# Mutations in a nanobody against a bacterial large polyvalent protein-associated domain-containing protein

Target sequence: MLTFEKVLEVFGDYLQQDPLYEVITTSHGYTLMAWEPRRNDWYKARYMETPEILMDSLLDTYANFMEDQITDNERDLTEQETDEIKRQCDLLRAKCMSK

Starting nanobody, numbered sequentially along the chain: QVQLQESGGGLVQPGGSLRLSCAASGFTFSFYTMSWVRQAPGEGREWVSSITGSGGTPYYADSVKGRFTIARDNVKNTLYLLMDSLKSDDTAVYYCAKSDLYSGGGLDFDYWGQGTQVTVSS

Modelled complex:
């Protein structure tokens, strides 16, 4: 059974690198926070109802982070770059599902 | 520049079916959660369904579970909503919306299409 702790372990290195997203603990459980640099403030907070929702959310933010790192927001990804990001997402998902 | 364009709406009898499409451009479609939201005449907007980008995991509002299916074609950069067993209270303008995060039924989307009208009447 997937746990929040497992997801946070698998995505830990990524979360340390991405300045736009943070996962915090609140009185209601885990919350994914999104940062808006132009406002110097948080602009979204989303309650993570299940570890699966957190994993799916972090796979999306990871993919976007990798695109930004590769393209510097100045071009589109190539097909090969897109496929490599998808492969890395599949590996992260597999790590979450392993014991 | 993000662009979202819905199509496929129309007039249908109760119990009927429709497929809505949303053509997307200006971003790497396959990496983003995409959503359908509807607005009935004289009412607020209601989240209908979402599908995550990298996982492809669908989520549905309780009011549409079992009747609607969200799908995406990442080659054609197109989002779909397959609507079956339509009821009169499904009558609404249906919007395609883009979000960075799964909303769990919220309406805080970054980009919206212009909408397509669905009318269910006998």
């Amino acid at each position: 059974m997937l746990t929040f702790e497992k997801v946070l372990e698998v995505f830990g290195d990524y979360l340390q690198q991405d300045p736009l997203y943070e996962v915090i603990t609140t009185s209601h459980g885990y919350t994914l926070m999104a940062w808006e640099p132009r406002r110097n403030d948080w602009y979204k907070a989303r309650y993570m109802e299940t570890p699966e929702i957190l994993m799916d959310s972090l796979l999306d933010t990871y993919a976007n982070f990798m695109e930004d790192q590769i393209t510097d927001n100045e071009r589109d990804l190539t097909e090969q770059e897109t496929d490599e990001i998808k492969r890395q997402c599949d590996l992260l998902r597999a790590k979450c599902m392993s014991k | 520049q993000v662009q979202l364009q819905e199509s496929g709406g129309g007039l249908v009898q109760p119990g009927g079916s429709l497929r809505l499409s949303c053509a997307a451009s200006g971003f790497t479609f396959s990496f983003y959660t995409m959503s359908w939201v509807r607005q009935a005449p004289g009412e607020g907007r209601e989240w209908v369904s979402s599908i995550t980008g990298s996982g492809g995991t669908p989520y549905y509002a309780d009011s549409v579970k079992g009747r609607f299916t969200i799908a995406r074609d990442n080659v054609k950069n197109t989002l779909y909503l397959l609507m079956d067993s339509l009821k009169s209270d499904d009558t609404a303008v249906y919007y395609c919306a883009k979000s960075d995060l799964y909303s769990g039924g919220g309406l805080d989307f970054d980009y919206w299409g212009q909408g397509t009208q669905v009318t269910v009447s006998s």

All structures and binding outcomes described here were predicted by a computational model, and none was measured.

## L101P

The first candidate placed proline at Leu101 in the nanobody's CDR3, where leucine had packed against target Tyr21, Leu32, Lys44 and Arg46. Predicted binding was weaker than for the starting design. The model could not place the variant reliably, but proline probably filled this patch less well and constrained the loop.

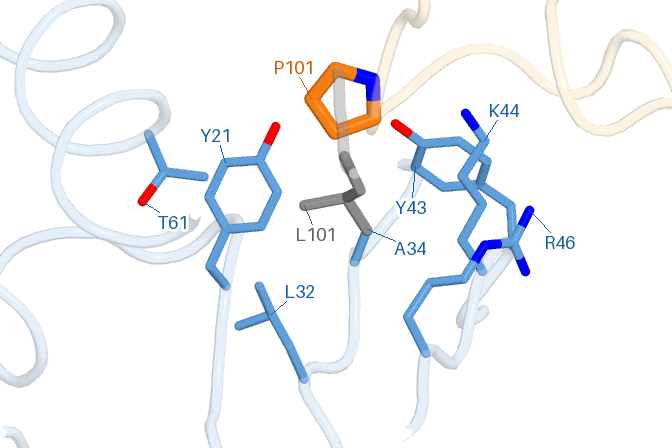
L101P overlaid on the earlier pose, with the old side chain gray, the new one orange and target residues, including Tyr21, Leu32, Lys44 and Arg46, blue. Only one of the repeated predictions is pictured each time, with dashes for its possible hydrogen bonds; the discussion ignores those that don't recur across predictions.

## D108R

Asp108 in CDR3, here changed to arginine, had formed a salt bridge with target Arg46 and a backbone hydrogen bond with Lys44. The candidate badly underperformed the starting design in silico. No dependable complex emerged, plausibly because a positive charge now faced two basic residues.

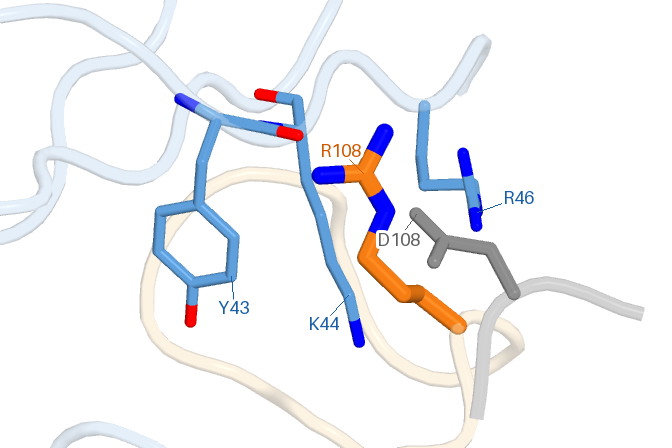
D108R overlaid on the earlier pose, beside target Tyr43, Lys44 and Arg46.

## T52K

Lysine replaced CDR2 Thr52, which had rested against target Asp56. The mutation was predicted to diminish binding sharply. The binding mode was uncertain; although lysine can pair with aspartate, it may have been too long for this space.

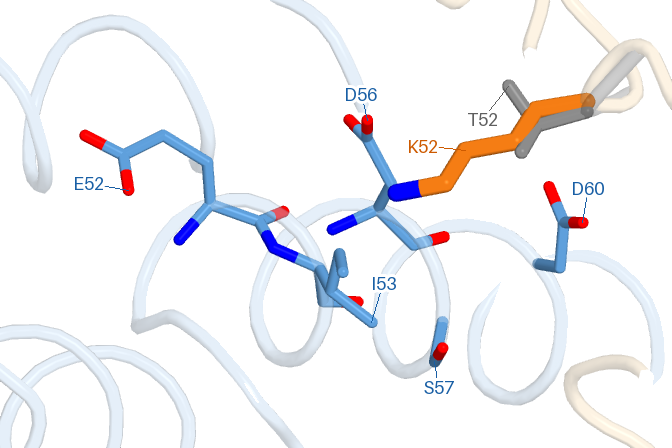
T52K overlaid on the earlier pose, near target Ile53, Asp56 and Asp60.

## G53K

The neighbouring Gly53, which only grazed target Asp60, was also changed to lysine. By the model, this candidate was far less likely to bind than the starting design. It had no reliable pose, and the loop may have needed glycine's small size or backbone freedom to approach the target helix.

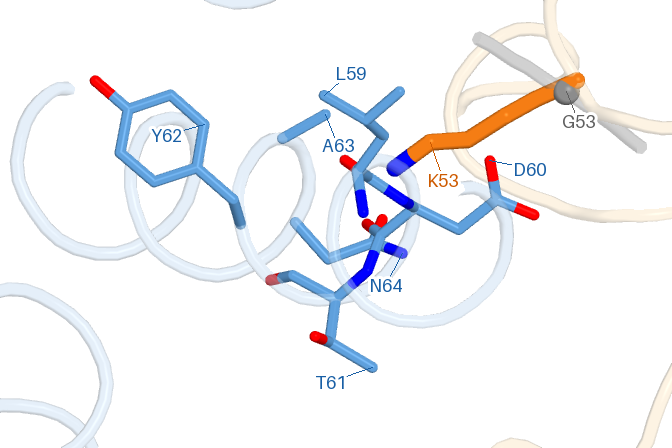
G53K overlaid on the earlier pose, near target Leu59, Asp60 and Ala63.

## T33H

In CDR1, histidine replaced Thr33, a hydrogen-bond partner of target Asp60. Predicted binding was essentially unchanged, and threonine was retained. Histidine made only marginal contact with Asp60, while nanobody Tyr102 gained a backbone hydrogen bond to target Arg46, which may have offset the loss.

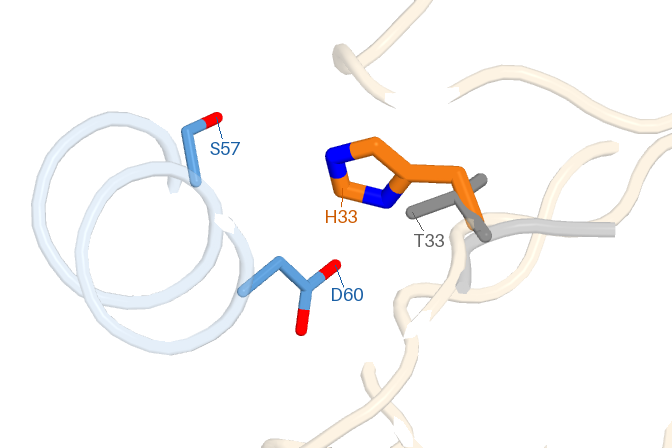
T33H beside target Ser57 and Asp60.

## F31T

Phe31 in CDR1 lay against target Ala63, Glu67, Leu77, Thr82, Ile85 and Lys86. With threonine in its place, the candidate performed about as well as the starting design in silico and was not carried forward. Thr31 packed only against Ala63.

Elsewhere, nanobody Tyr102 gained packing with target Asp56 and a backbone hydrogen bond to Ser57, and nanobody Asp108 formed a salt bridge with target Lys44. The nanobody's Tyr59 and Ser99 lost their respective contacts with target Ile53 and Lys44. The ring appeared dispensable, perhaps because this rearrangement compensated for it.

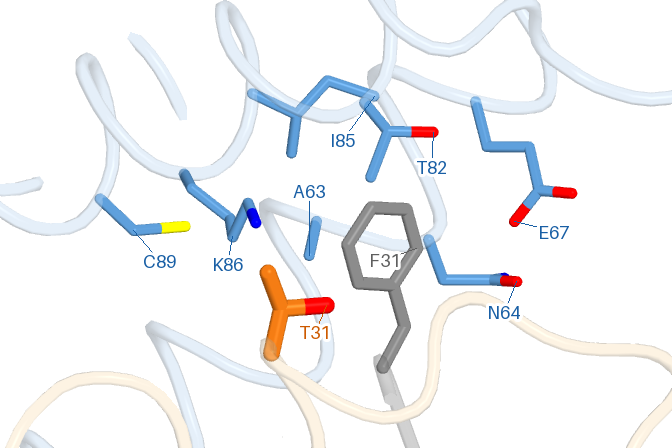
F31T among target Ala63, Glu67, Thr82, Ile85 and Lys86.

## T28D

Aspartate was substituted for CDR1 Thr28, which had hydrogen-bonded to target Glu67. Predicted binding was much weaker, and the model settled on no clear arrangement. Exchanging a hydroxyl donor for a carboxylate probably turned an attraction to Glu67 into repulsion.

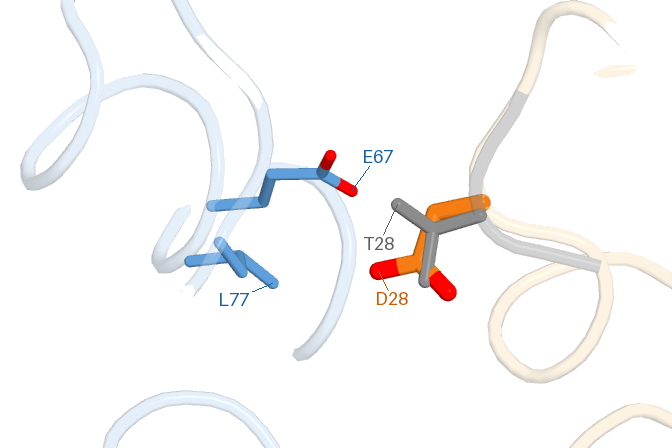
T28D overlaid on the earlier pose, beside target Glu67 and Leu77.

## Y102M

Tyr102 in CDR3, which packed against target Ile53, was mutated to methionine. This candidate underperformed the starting design in silico. Its contacts could not be assigned with confidence, but a flexible chain may have been a poor substitute for the broad, rigid ring.

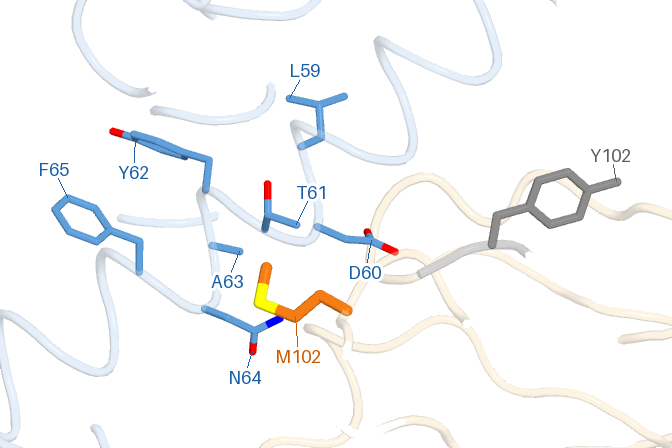
Y102M overlaid on the earlier pose, with target residues Leu59 to Phe65.

## D100R

Arginine replaced CDR3 Asp100, which had hydrogen-bonded to target Tyr43. The model judged binding far less likely and offered no trustworthy pose. Arginine presumably could not reproduce that bond, and it would have brought positive charge near target Lys44.

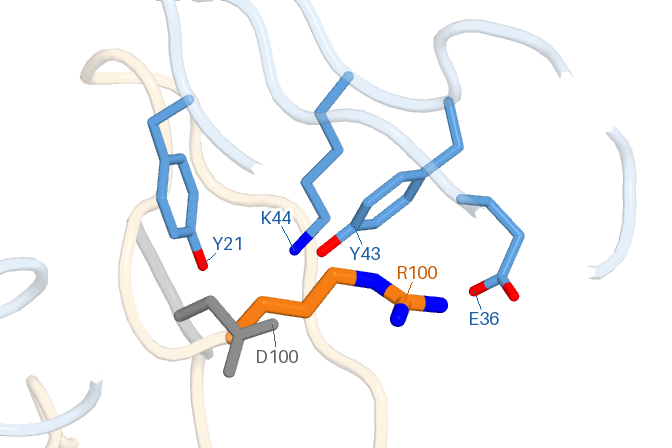
D100R overlaid on the earlier pose, near target Tyr21, Tyr43 and Lys44.

## F31D

This candidate put aspartate at nanobody Phe31, whose partners included target Ala63, Glu67, Leu77 and Ile85. A large loss of binding was predicted, without a well-defined complex, so the starting design remained the best design so far. Since threonine had been tolerated, the likely cause was the negative charge, placed on a partly nonpolar surface next to Glu67.

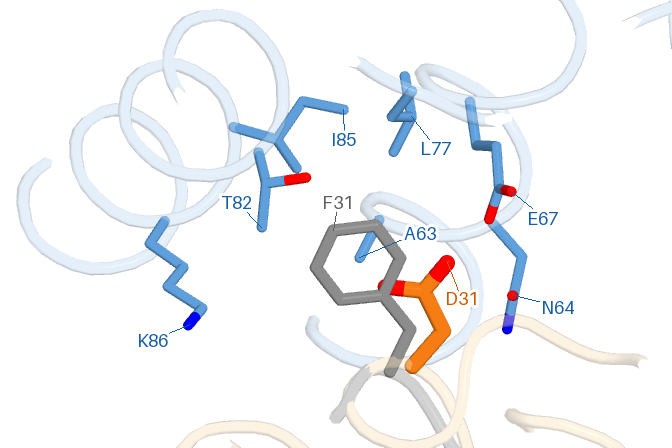
F31D overlaid on the earlier pose, among target Ala63, Glu67, Leu77 and Ile85.

## S30P

Ser30 in CDR1, which only brushed target Lys86, was changed to proline. Predicted binding was stronger, and this became the best design so far. Pro30 made no persistent target contact, and nanobody Asp108 lost its backbone hydrogen bond to target Lys44, so the contacts did not explain the gain. Proline may have stiffened CDR1 in a suitable conformation.

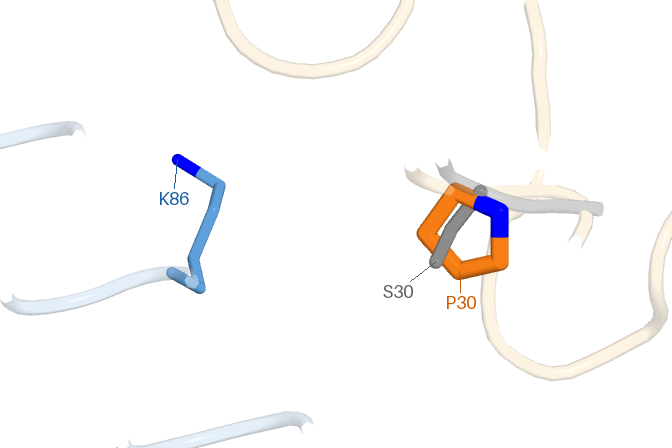
S30P beside target Lys86.

## S54V

On the S30P background, valine replaced CDR2 Ser54, which had packed against target Leu59 and Cys89 and formed both side-chain and backbone hydrogen bonds with Asp60. The mutation was predicted to boost binding greatly and was carried forward.

Valine gave up the side-chain bond but kept the packing and the backbone bond. Nanobody Asp100 gained a hydrogen bond to target Tyr21 and a salt bridge with Lys44, which lost its bond to nanobody Ser99. A branched nonpolar side chain probably suited Leu59 and Cys89 better than a hydroxyl, which is costly to remove from water.

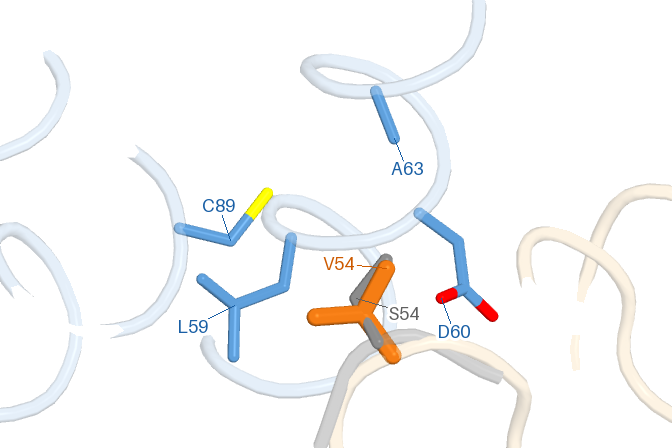
S54V among target Leu59, Asp60, Ala63 and Cys89.

## Y102V

Valine was next placed at nanobody Tyr102, whose ring still lay against target Ile53. Predicted binding was weaker than for the double mutant, so tyrosine stayed. Valine only skimmed target Arg46, Ile53 and Ser57, although nanobody Asp108 gained packing against target Lys44. Together with Y102M, this suggested that hydrophobicity alone could not replace tyrosine's size and shape.

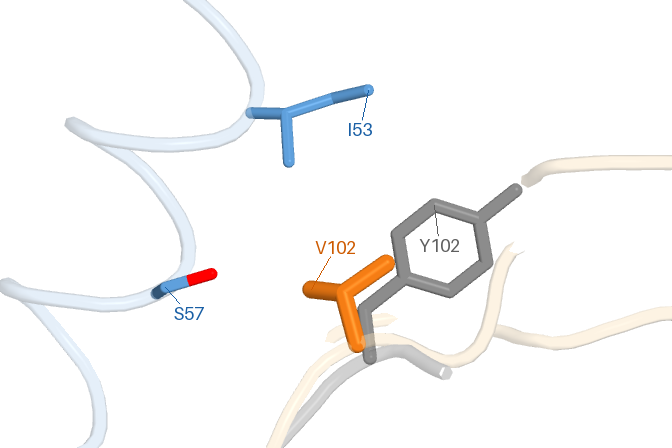
Y102V near target Ile53 and Ser57.

## T57S

In the best design so far, CDR2 Thr57 hydrogen-bonded to target Asp56. Changing it to serine made little difference in silico, and the mutation was not kept. Serine preserved the bond, suggesting that the methyl group contributed little, while nanobody Asp100 lost its hydrogen bond to target Tyr21.

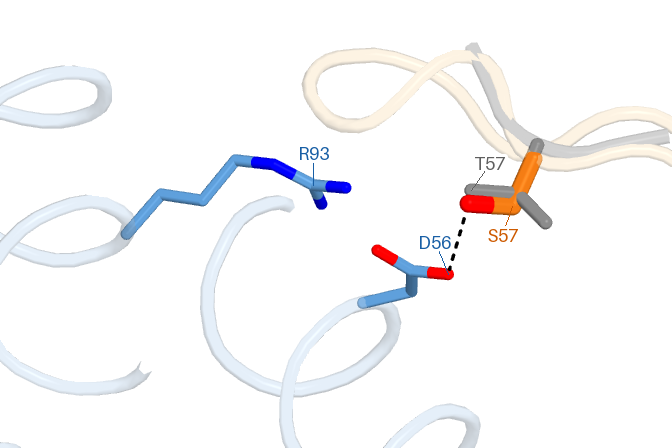
T57S beside target Asp56 and Arg93.

## L101F

Phenylalanine replaced CDR3 Leu101, which at this stage touched target Tyr21, Leu32 and Arg46. The candidate outperformed the double mutant in silico and became the best design so far.

The ring kept those partners and also reached target Lys44, Met48, Ser57 and Thr61. Nanobody Asp100 and Ser103 gained packing against target Tyr21 and Arg46, respectively, and nanobody Tyr102 formed a backbone hydrogen bond to target Ser57. Fuller occupation of the space between the target's strands and helix probably outweighed the loss of the salt bridge from nanobody Asp110 to target Lys44. This reading also fitted the result with the smaller proline.

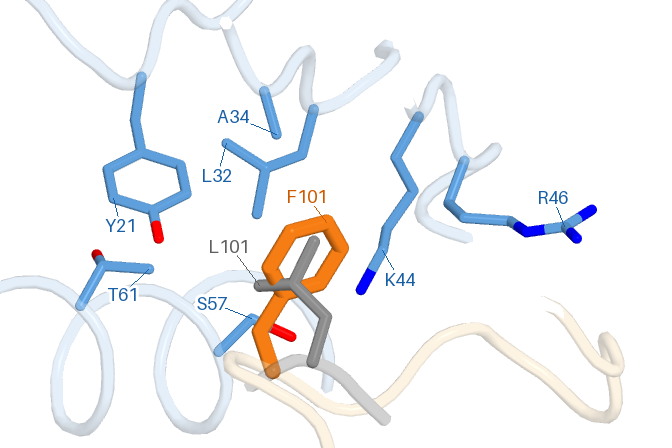
L101F among target Tyr21, Leu32, Lys44, Arg46, Ser57 and Thr61.

## S103T

Ser103 in CDR3, now resting against target Arg46, was mutated to threonine. By the model, binding was about as likely as before, and serine was retained. Thr103 made a backbone hydrogen bond to Arg46, and nanobody Asp110 regained its salt bridge with target Lys44, but nanobody Tyr102 lost its bond to target Ser57. These changes may have cancelled out.

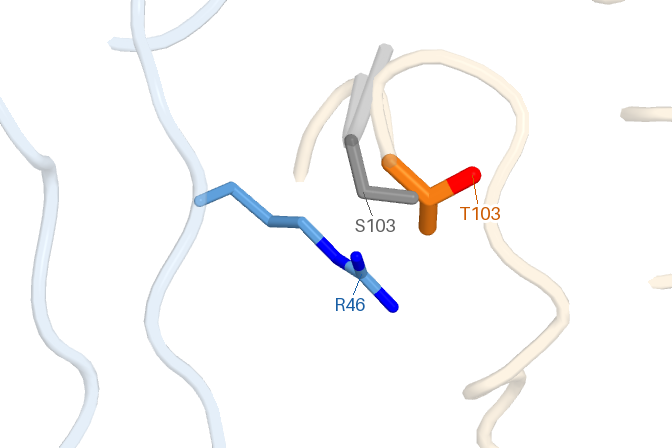
S103T beside target Arg46.

## S30P, S54V and L101F combined

The best design overall carried these three mutations and was predicted to bind far more strongly than the starting nanobody, with a confidently modelled interface.

Final sequence: QVQLQESGGGLVQPGGSLRLSCAASGFTFPFYTMSWVRQAPGEGREWVSSITGVGGTPYYADSVKGRFTIARDNVKNTLYLLMDSLKSDDTAVYYCAKSDFYSGGGLDFDYWGQGTQVTVSS

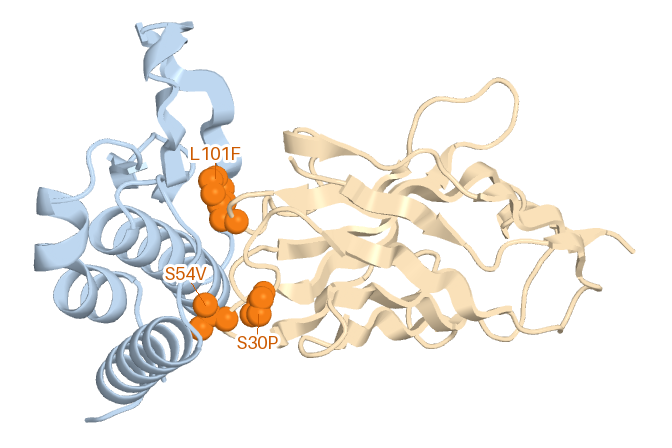
The final complex, with the target pale blue, the nanobody pale orange and the side chains of Pro30, Val54 and Phe101 as orange spheres.

The predictions favoured nonpolar side chains at two sites: a compact valine at nanobody position 54 against target Leu59 and Cys89, and an aromatic ring at 101 reaching from target Tyr21 and Leu32 to Ser57 and Thr61. They also preferred tyrosine at 102 against target Ile53, and proline at 30, possibly for loop shape.

Around this packing, the favoured design met target Asp56, Asp60 and Glu67 with neutral hydroxyl residues (Thr28, Thr33, Thr52, Thr57 and Tyr59), and the target strand bearing Tyr43, Lys44 and Arg46 with acidic ones (Asp100 and Asp108). Nanobody positions 31, 33, 57 and 103 tolerated the uncharged replacements tried. The predictions argued against aspartate at 28 or 31, arginine at 100 or 108, proline at 101, and lysine at 52 or 53, even though acidic target residues lay close to those two positions.